The target is precorrin-2 dehydrogenase from Staphylococcus, possibly just one domain of it. The site spans two helical stretches and a nearby strand, and the binder is a 114-residue nanobody. All structures and binding outcomes here come from computation, not from measurement.

Target sequence: MIPLMFDISDKQVVVIGGGKVAERRVQTLAQYTKHILVISPTLTDVLQKLFENSVIKWCKREFQVADVQTASLIIVATNDSATNKQVLEAKPHHALVNYAEDVTAGDIAFPSILQRGKLTLSVSTQGASPRTHFSNTTRIS

Starting nanobody: QVQLVESGGGLVQVGGSLRLSCVVSGSIFALYTVGWYRQAPGKRREMVADISVVDKTKYAGSVKGRFTISRDNAKKTSYLQMNNVKPEDTGVYYCRLDNGGSYWGQGTQVTVSS

The two are predicted to dock like this:
């Protein structure tokens, strides 16, 4: 994978799932776009609060294949192989997909991000957890 | 572009009360845990209180029962109510936003006099 800066400010983001994985992705993505739709029968307390504050839109139901038709970026935050297959088959050709439980199966990955003023650093260790050691050690892959 | 402006600092007598405010602009305030930290001269900056996205609060033992943190997402503002202040509460108070990275204000001076 090549590291890129991707401007999503005007991109529709569809997040499938409302658990802790979805929560983590949304908290990152919502810093960069207002156009986040979460599709899930339930949300975590944090996601519910973000919906109440109009940070995200919420579709309170199970995923349907039509939901990805307007997406530029799709976050599959479930561990359901049937959903993964449906997204792959139904998504627009131009849409990028991240499978949060299997980053190698999708088009994009989310590195660890550190911001200090105007400086942004991103670190990826291909499945290791650099966040625990980022401030004390530097690992670059 | 994210700005945090603390206010409400000043001189307060031992046993008195003071309310600090942190007004945030240039961010989606609701995404962040808000923290209040303080630094006395010659000491490290220490956590005083924080309030999560879901309004869960945490306090340093030295201020628990005396200080109250709150937030108002509509006003993009956090408050630190300081009651029954002690000389050890003297220092510069900083507001912090945290969501994987952090933003800091410039601080407001609190001086507790006897």
């Amino acid at each position: 994978m090549i590291p890129l800066m991707f401007d999503i400010s005007d991109k529709q983001v569809v997040v499938i799932g409302g658990g802790k994985v979805a929560e983590r992705r949304v908290q990152t993505l919502a810093q960069y776009t207002k156009h986040i739709l979460v599709i899930s029968p339930t949300l975590t307390d944090v996601l519910q609060k973000l919906f109440e504050n109009s940070v995200i839109k919420w579709c309170k139901r199970e995923f349907q294949v039509a939901d990805v038709q307007t997406a530029s970026l799709i976050i599959v935050a479930t561990n359901d192989s049937a959903t993964n297959k449906q997204v792959l088959e139904a998504k627009p050709h131009h849409a990028l997909v991240n499978y949060a439980e299997d980053v190698t199966a999708g088009d994009i990955a989310f590195p660890s991000i550190l911001q200090r003023g105007k400086l942004t650093l991103s670190v990826s260790t291909q499945g290791a957890s650099p966040r625990t050691h980022f401030s004390n050690t530097t690992r670059i892959s | 572009q994210v700005q945090l402006v603390e206010s409400g600092g000043g001189l307060v007598q031992v046993g008195g009360s003071l309310r600090l405010s942190c007004v945030v602009s240039g961010s989606i305030f609701a995404l962040y845990t808000v923290g209040w930290y303080r630094q006395a001269p010659g000491k490290r900056r220490e956590m005083v209180a924080d309030i999560s996205v879901v309004d869960k609060t945490k306090y340093a033992g030295s201020v628990k029962g005396r200080f109250t943190i709150s937030r108002d997402n509509a006003k993009k503002t956090s408050y630190l109510q300081m009651n029954n202040v002690k000389p050890e509460d003297t220092g510069v108070y900083y507001c912090r936003l945290d969501n994987g990275g952090s933003y800091w204000g410039q601080g407001t001076q609190v001086t507790v006099s006897s």

Residues are numbered sequentially along each chain, without an antibody numbering scheme. Mutations always refer to the binder. Each variant is made from, and compared with, the best design so far, called the reference.

At the start, CDR1 residues I28, A30 and L31 rest against the target, with L31 reaching both helices. In CDR2, V53 lies against target K49, V54 against target D45 and V46, and D55 forms a salt bridge with K49. Framework N73 hydrogen-bonds to target N53, and CDR3 N99 to the backbone of target Q27.

## Variant 1: Y32V

Evaluate Y32V in CDR1: is the predicted binder better, worse or equivalent?

Result: Much worse. Binder Y32 only grazes target Q31, yet with valine there the model finds no reliable bound arrangement. So faint a contact does not explain the loss. The large ring may help support the binding loops in a way a small, branched side chain cannot.

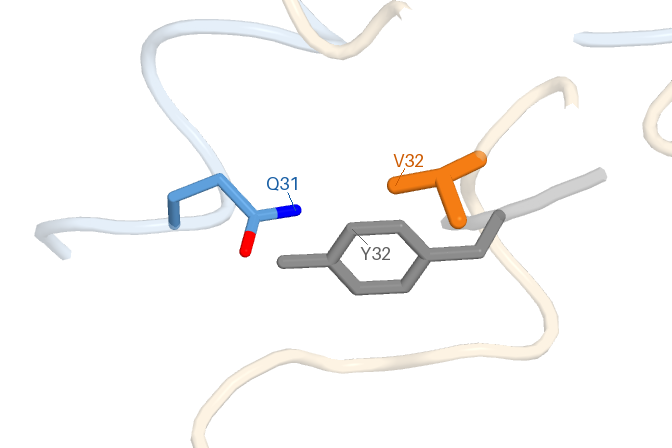
Y32V beside target Q31, with the old side chain in gray, the new one in orange and target residues in blue. These views use one predicted model apiece and draw its polar contacts as dashes; only those that persist from model to model count as bonds in the text.

## Variant 2: L31I

What is the predicted binding outcome of L31I in CDR1?

Result: No meaningful shift. Isoleucine sits against target A30, Q31 and L50, just as leucine does. The two are equally large and nonpolar, and this patch appears to accept either branching pattern. The reference keeps L31.

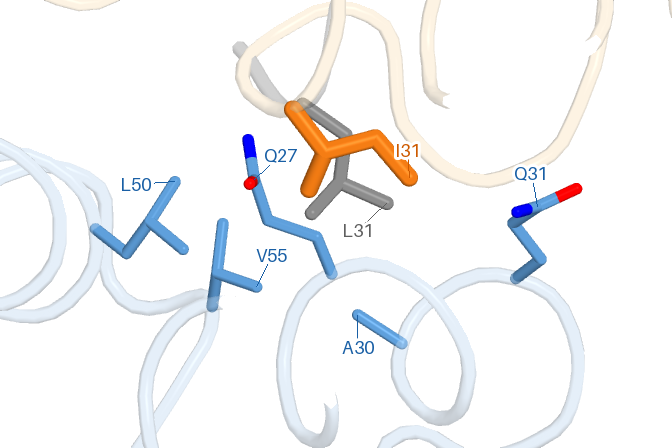
L31I among target Q27, A30, Q31, L50 and V55.

## Variant 3: N99L

Does N99L in CDR3 make the nanobody bind better in the model?

Result: Yes, predicted binding goes up. Asparagine's hydrogen bond to the backbone of target Q27 gives way to leucine's packing against Q27 and Q31. Glutamine has a polar tip but a hydrocarbon stem, and covering that surface may be worth more than an exposed hydrogen bond. N99L enters the reference.

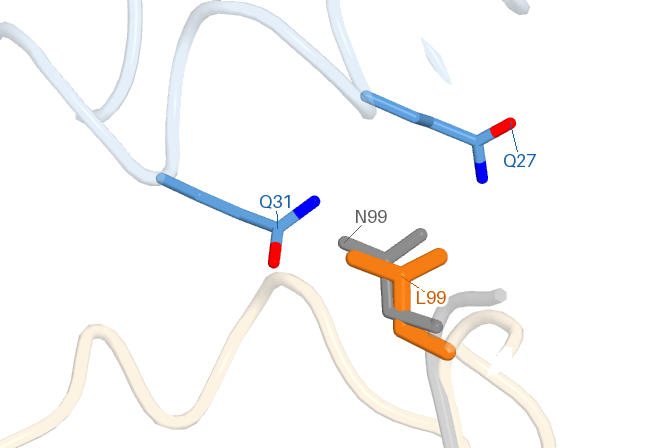
N99L next to target Q27 and Q31.

## Variant 4: I28T

Predict the effect of I28T, in CDR1, on complex formation.

Result: Complex formation is predicted to be favored. Both side chains touch target V55, so the contacts do not account for the gain. Threonine keeps a branched shape while presenting less greasy surface, which may suit a partly exposed position. I28T is carried forward alongside N99L.

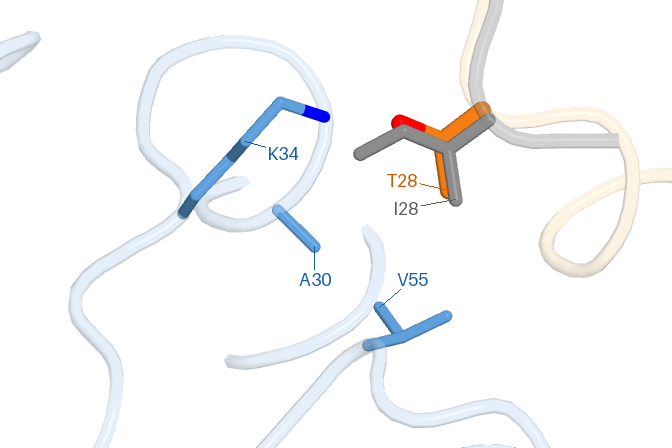
I28T with target A30, K34 and V55.

## Variant 5: L31Q

Is L31Q in CDR1 expected to weaken or strengthen binding?

Result: It weakens predicted binding sharply. Leucine nestles against target A30, Q31 and L50, whereas the glutamine variant has no dependable pose. An amide on this largely nonpolar patch would probably give up water without finding good partners. That fits the earlier tolerance of isoleucine.

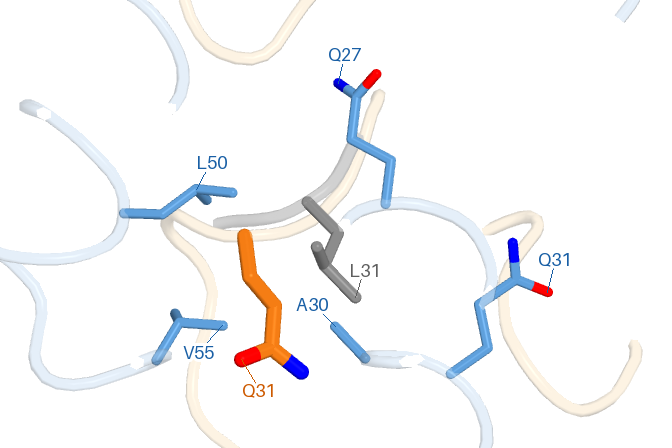
L31Q among target Q27, A30, Q31, L50 and V55.

## Variant 6: T28L and L31R

Evaluate T28L with L31R, both in CDR1: better, worse or equivalent in the prediction?

Result: Far worse. In the reference, T28 touches target V55 and L31 covers target A30, Q31 and L50. After the mutations, the binder cannot be placed with confidence. Burying a charge at position 31 is the likelier problem, given the glutamine result, but T28L is not tested separately.

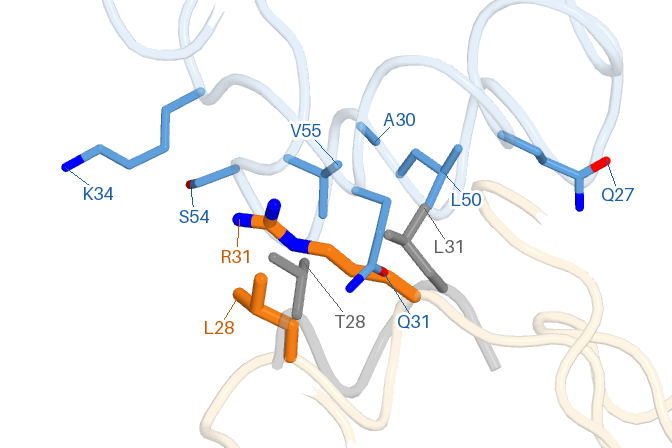
T28L and L31R near target A30, Q31, L50 and V55.

## Variant 7: T28N and V54T

What is the modelled binding outcome of T28N in CDR1 with V54T in CDR2?

Result: A reduction. Binder N28 still meets target V55, and T54 still meets target D45 and V46, so no lost contact explains it. Each mutation puts a more polar group beside a target valine, which could make the packing less rewarding. Either or both may be responsible.

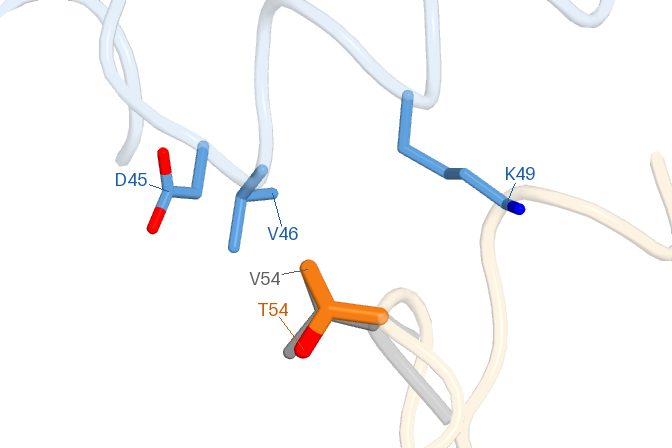
V54T beside target D45, V46 and K49.

## Variant 8: S102D and Y103Q

Do S102D and Y103Q together, in CDR3, improve predicted binding?

Result: No, the variant is predicted to bind worse. Serine only brushes target R116, while D102 lies against it and forms a salt bridge. However, Y103's faint touch on target Q115 is gone with glutamine, and binder L99 loses its packing on target Q27 and Q31. The loop may have shifted, at a cost the new charge pair does not repay. The two mutations' shares cannot be separated.

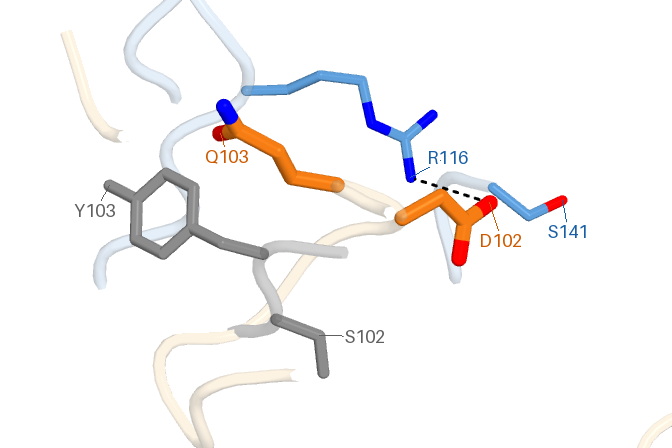
S102D and Y103Q with target R116 and S141, the old binder overlaid on the new pose.

## Variant 9: Y32F and L99N

Predict how Y32F in CDR1 with L99N in CDR3 affects complex formation.

Result: Complex formation is predicted to be disfavored. F32 lacks even tyrosine's light touch on target Q31. N99 recovers its hydrogen bond to the target Q27 backbone but gives up leucine's packing on Q27 and Q31. Undoing an earlier gain could explain the drop, so the value of the tyrosine hydroxyl remains open.

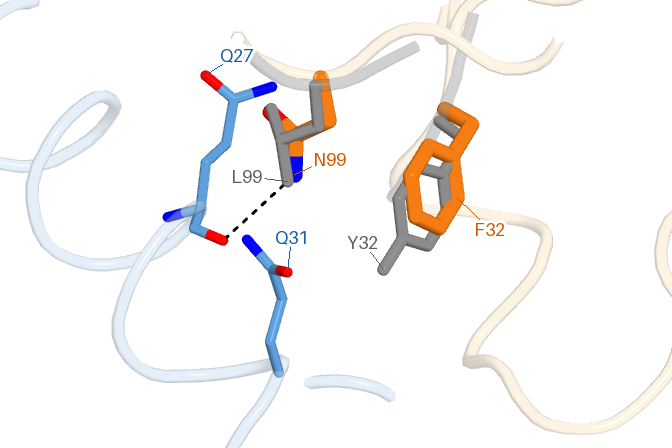
Y32F and L99N around target Q27 and Q31.

## Variant 10: G100D and G101I

Do G100D and G101I, both in CDR3, weaken or strengthen modelled binding?

Result: They strengthen it. The glycines scarcely reach target L114 and R116. Now D100 hydrogen-bonds to target T28 and Q31 and packs against Q31 and I113. Its backbone also bonds to target Q31 and R116, and to the backbone of Q115. I101 rests on target Q31, Y32 and Q115, with its own backbone bonded to Q31.

Nearby, binder S102 gains a backbone-to-backbone bond with target Q115, and binder Y32 settles against target Q31. Binder R96 comes close to the like-charged target R116, a possible cost. CDR3 now links helix and strand, and replacing flexible glycines may also steady the loop. Both mutations enter the reference and share the credit.

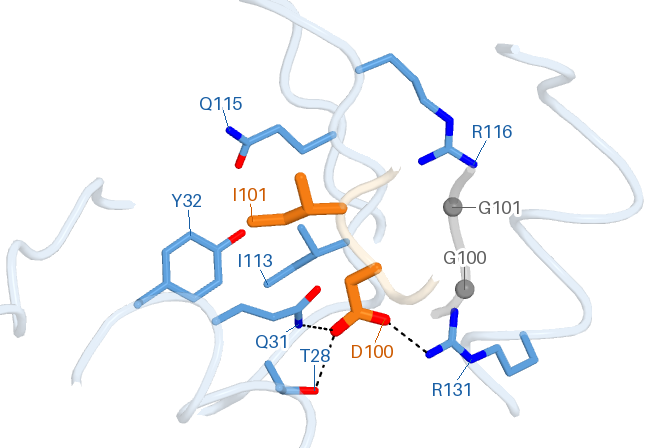
G100D and G101I among target T28, Q31, Y32, I113, Q115 and R116.

## Variant 11: T28Q and K56E

Evaluate T28Q in CDR1 with K56E in CDR2: is the predicted binder better, worse or equivalent?

Result: Equivalent. Q28 keeps the contact with target V55 and adds a hydrogen bond to the backbone of target A30. Position 56 has no lasting target contact with either charge. The extra bond may merely replace one to water, although offsetting effects of the two mutations are possible. Neither is kept.

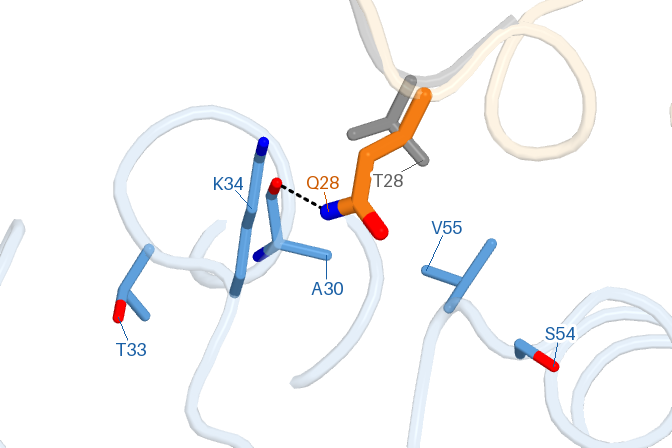
T28Q near target A30, K34 and V55.

## Variant 12: V54I

What is the computed binding outcome of V54I in CDR2?

Result: No meaningful shift. Isoleucine lies against target D45 and V46, as valine does. There seems to be room for the extra carbon, but it reaches no new partner. V54 stays.

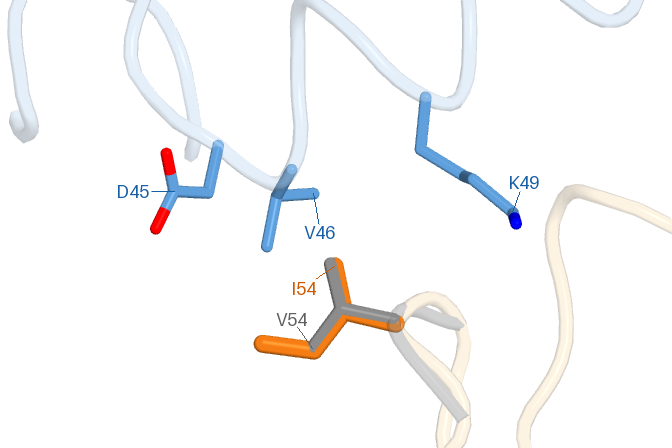
V54I beside target D45, V46 and K49.

## Variant 13: D100N

Does D100N in CDR3 make the nanobody bind better in the model?

Result: No, predicted binding falls. Asparagine keeps a hydrogen bond to target Q31 but loses aspartate's links to target T28, I113, Q115 and R116. Binder Y32's packing and I101's backbone bond to target Q31 also go, while binder R96 moves away from target R116.

The two side chains are nearly the same shape, but asparagine is neutral and swaps an acceptor oxygen for a donor group. The carboxylate therefore seems to organize this part of the interface.

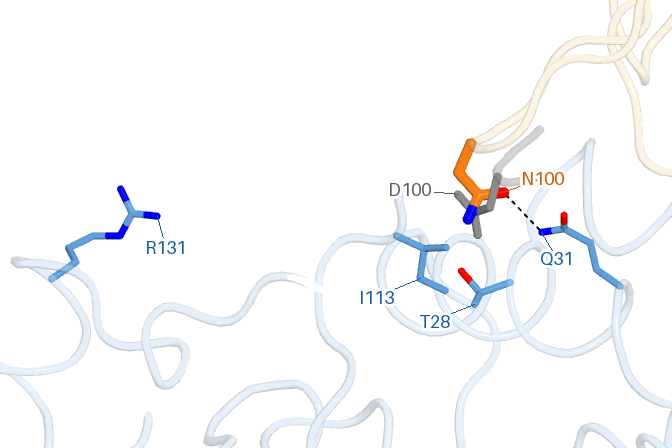
D100N with target T28, Q31, I113 and R131.

## Variant 14: L99K

Predict the effect of L99K, in CDR3, on complex formation.

Result: Complex formation is predicted to be strongly disfavored. Lysine still touches target Q31 but, unlike leucine, not Q27. Binder Y32 loses target Q31, V53 loses target K49, and R96 draws away from target R116. New contacts, from binder T28 to the target A30 backbone, L31 to target Q27 and I101 to target L114, do not compensate. A flexible, charged side chain seems to seat the binder less well than compact leucine.

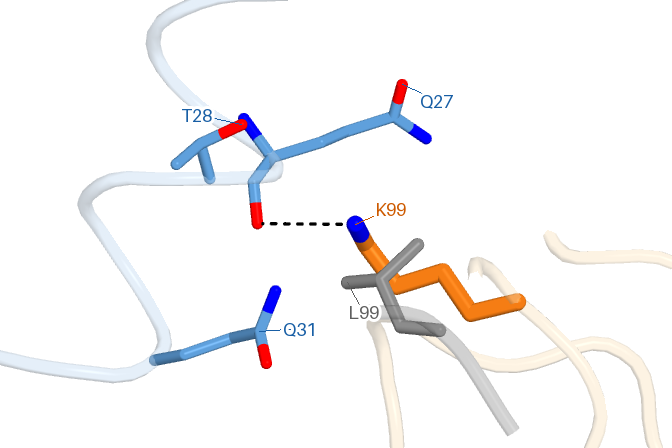
L99K next to target Q27, T28 and Q31.

## Variant 15: D98N

Is D98N in CDR3 expected to weaken or strengthen binding?

Result: Neither; predicted binding holds steady. Both residues only skim target R116. The same swap that is costly at position 100 matters little here, probably because this carboxylate has no close target partner. D98 stays.

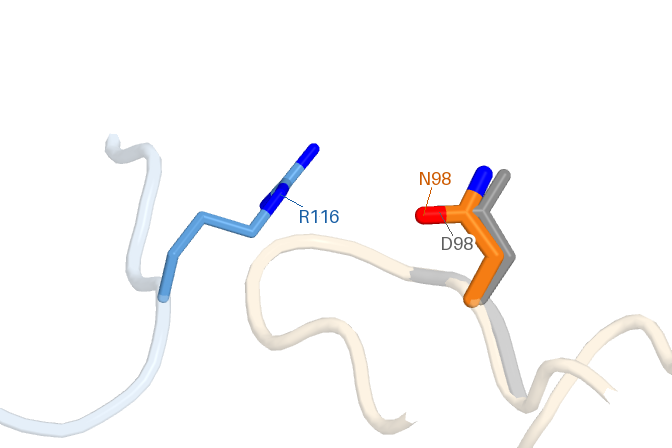
D98N near target R116.

## Variant 16: D100E and I101D

Evaluate D100E with I101D, both in CDR3: better, worse or equivalent in the prediction?

Result: Worse. E100 touches and hydrogen-bonds to target T28 but loses aspartate's other partners. D101 gains a salt bridge with target R116 and a bond to the Q115 backbone, yet gives up isoleucine's packing on target Q31, Y32 and Q115. Binder Y32 loses target Q31, S102 loses its backbone bond to target Q115, and R96 no longer approaches target R116.

Glutamate may be too long, position 101 may need nonpolar bulk, or both. Again, a variant with a new salt bridge to R116 falls short.

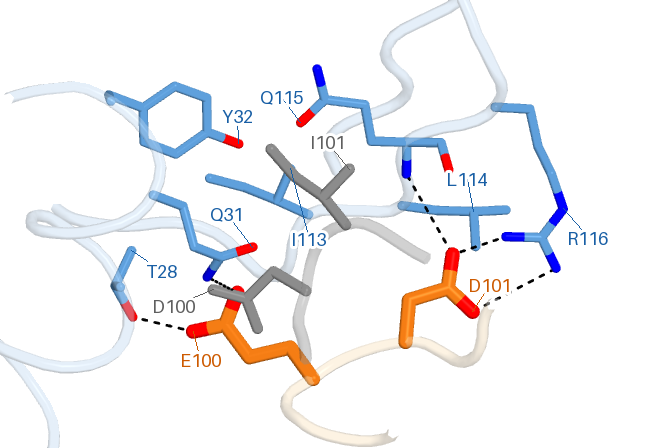
D100E and I101D among target T28, Q31, Y32, I113, Q115 and R116.

## Variant 17: S102T

What is the predicted binding outcome of S102T in CDR3?

Result: No meaningful shift. Like serine, threonine bonds backbone to backbone with target Q115, and both touches and hydrogen-bonds to target R116. The hydroxyl is preserved and the added methyl appears to contribute little. S102 stays.

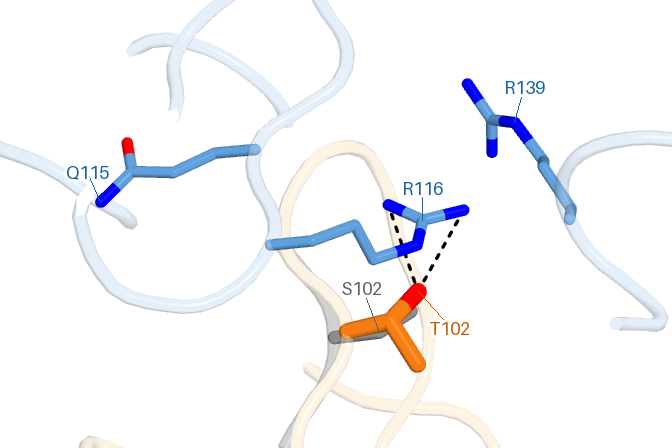
S102T with target Q115, R116 and R139.

## Variant 18: L99N

Does L99N alone, in the present CDR3, improve predicted binding?

Result: No, predicted binding falls steeply. Asparagine touches target Q31 but loses Q27, without regaining the hydrogen bond it makes in the starting design. Binder Y32 comes off target Q31, D100 comes off target I113, and R96 moves away from target R116. Leucine appears both to cover the helix and to help hold its neighbors in place.

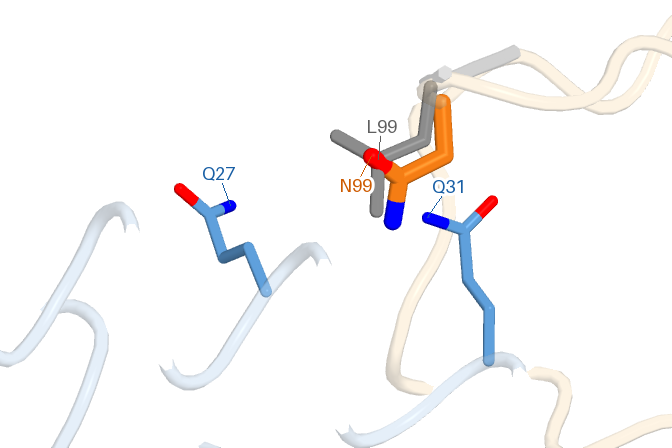
L99N beside target Q27 and Q31.

## What this target wants

The best design overall is variant 10, carrying I28T, N99L, G100D and G101I. It is predicted to bind far better than the starting nanobody, with a confidently modelled interface.

Final sequence: QVQLVESGGGLVQVGGSLRLSCVVSGSTFALYTVGWYRQAPGKRREMVADISVVDKTKYAGSVKGRFTISRDNAKKTSYLQMNNVKPEDTGVYYCRLDLDISYWGQGTQVTVSS

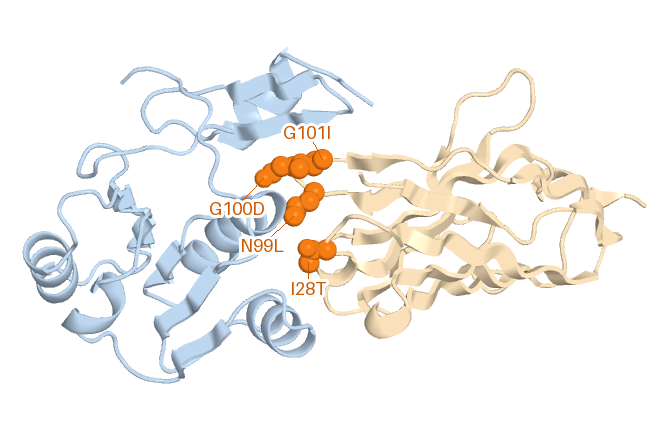
The whole final complex, with the target in pale blue, the binder in pale orange and side chains that differ from the start as orange spheres.

The predictions favor a binder that surrounds target Q31 and reaches across to the I113–R116 strand. In CDR3, they favor leucine at 99 against target Q27 and Q31, and aspartate at 100 bonding to target T28 and Q31. Isoleucine at 101 supplies nonpolar packing, though it is never tested alone. Serine or threonine at 102 serves equally well against the strand.

In CDR1, they favor leucine or isoleucine at 31 over target A30 and L50, tyrosine over valine at 32, and threonine over isoleucine at 28. In CDR2, valine or isoleucine suits position 54. The D55 salt bridge to target K49 and the N73 hydrogen bond to target N53 are present in both the starting and final designs, but their importance is untested.

The predictions argue against polar or charged residues at 31 and 99, shrinking Y32 to valine, and neutralizing D100. They also give no reason to pursue a salt bridge with target R116 at the expense of the packing around target Q31.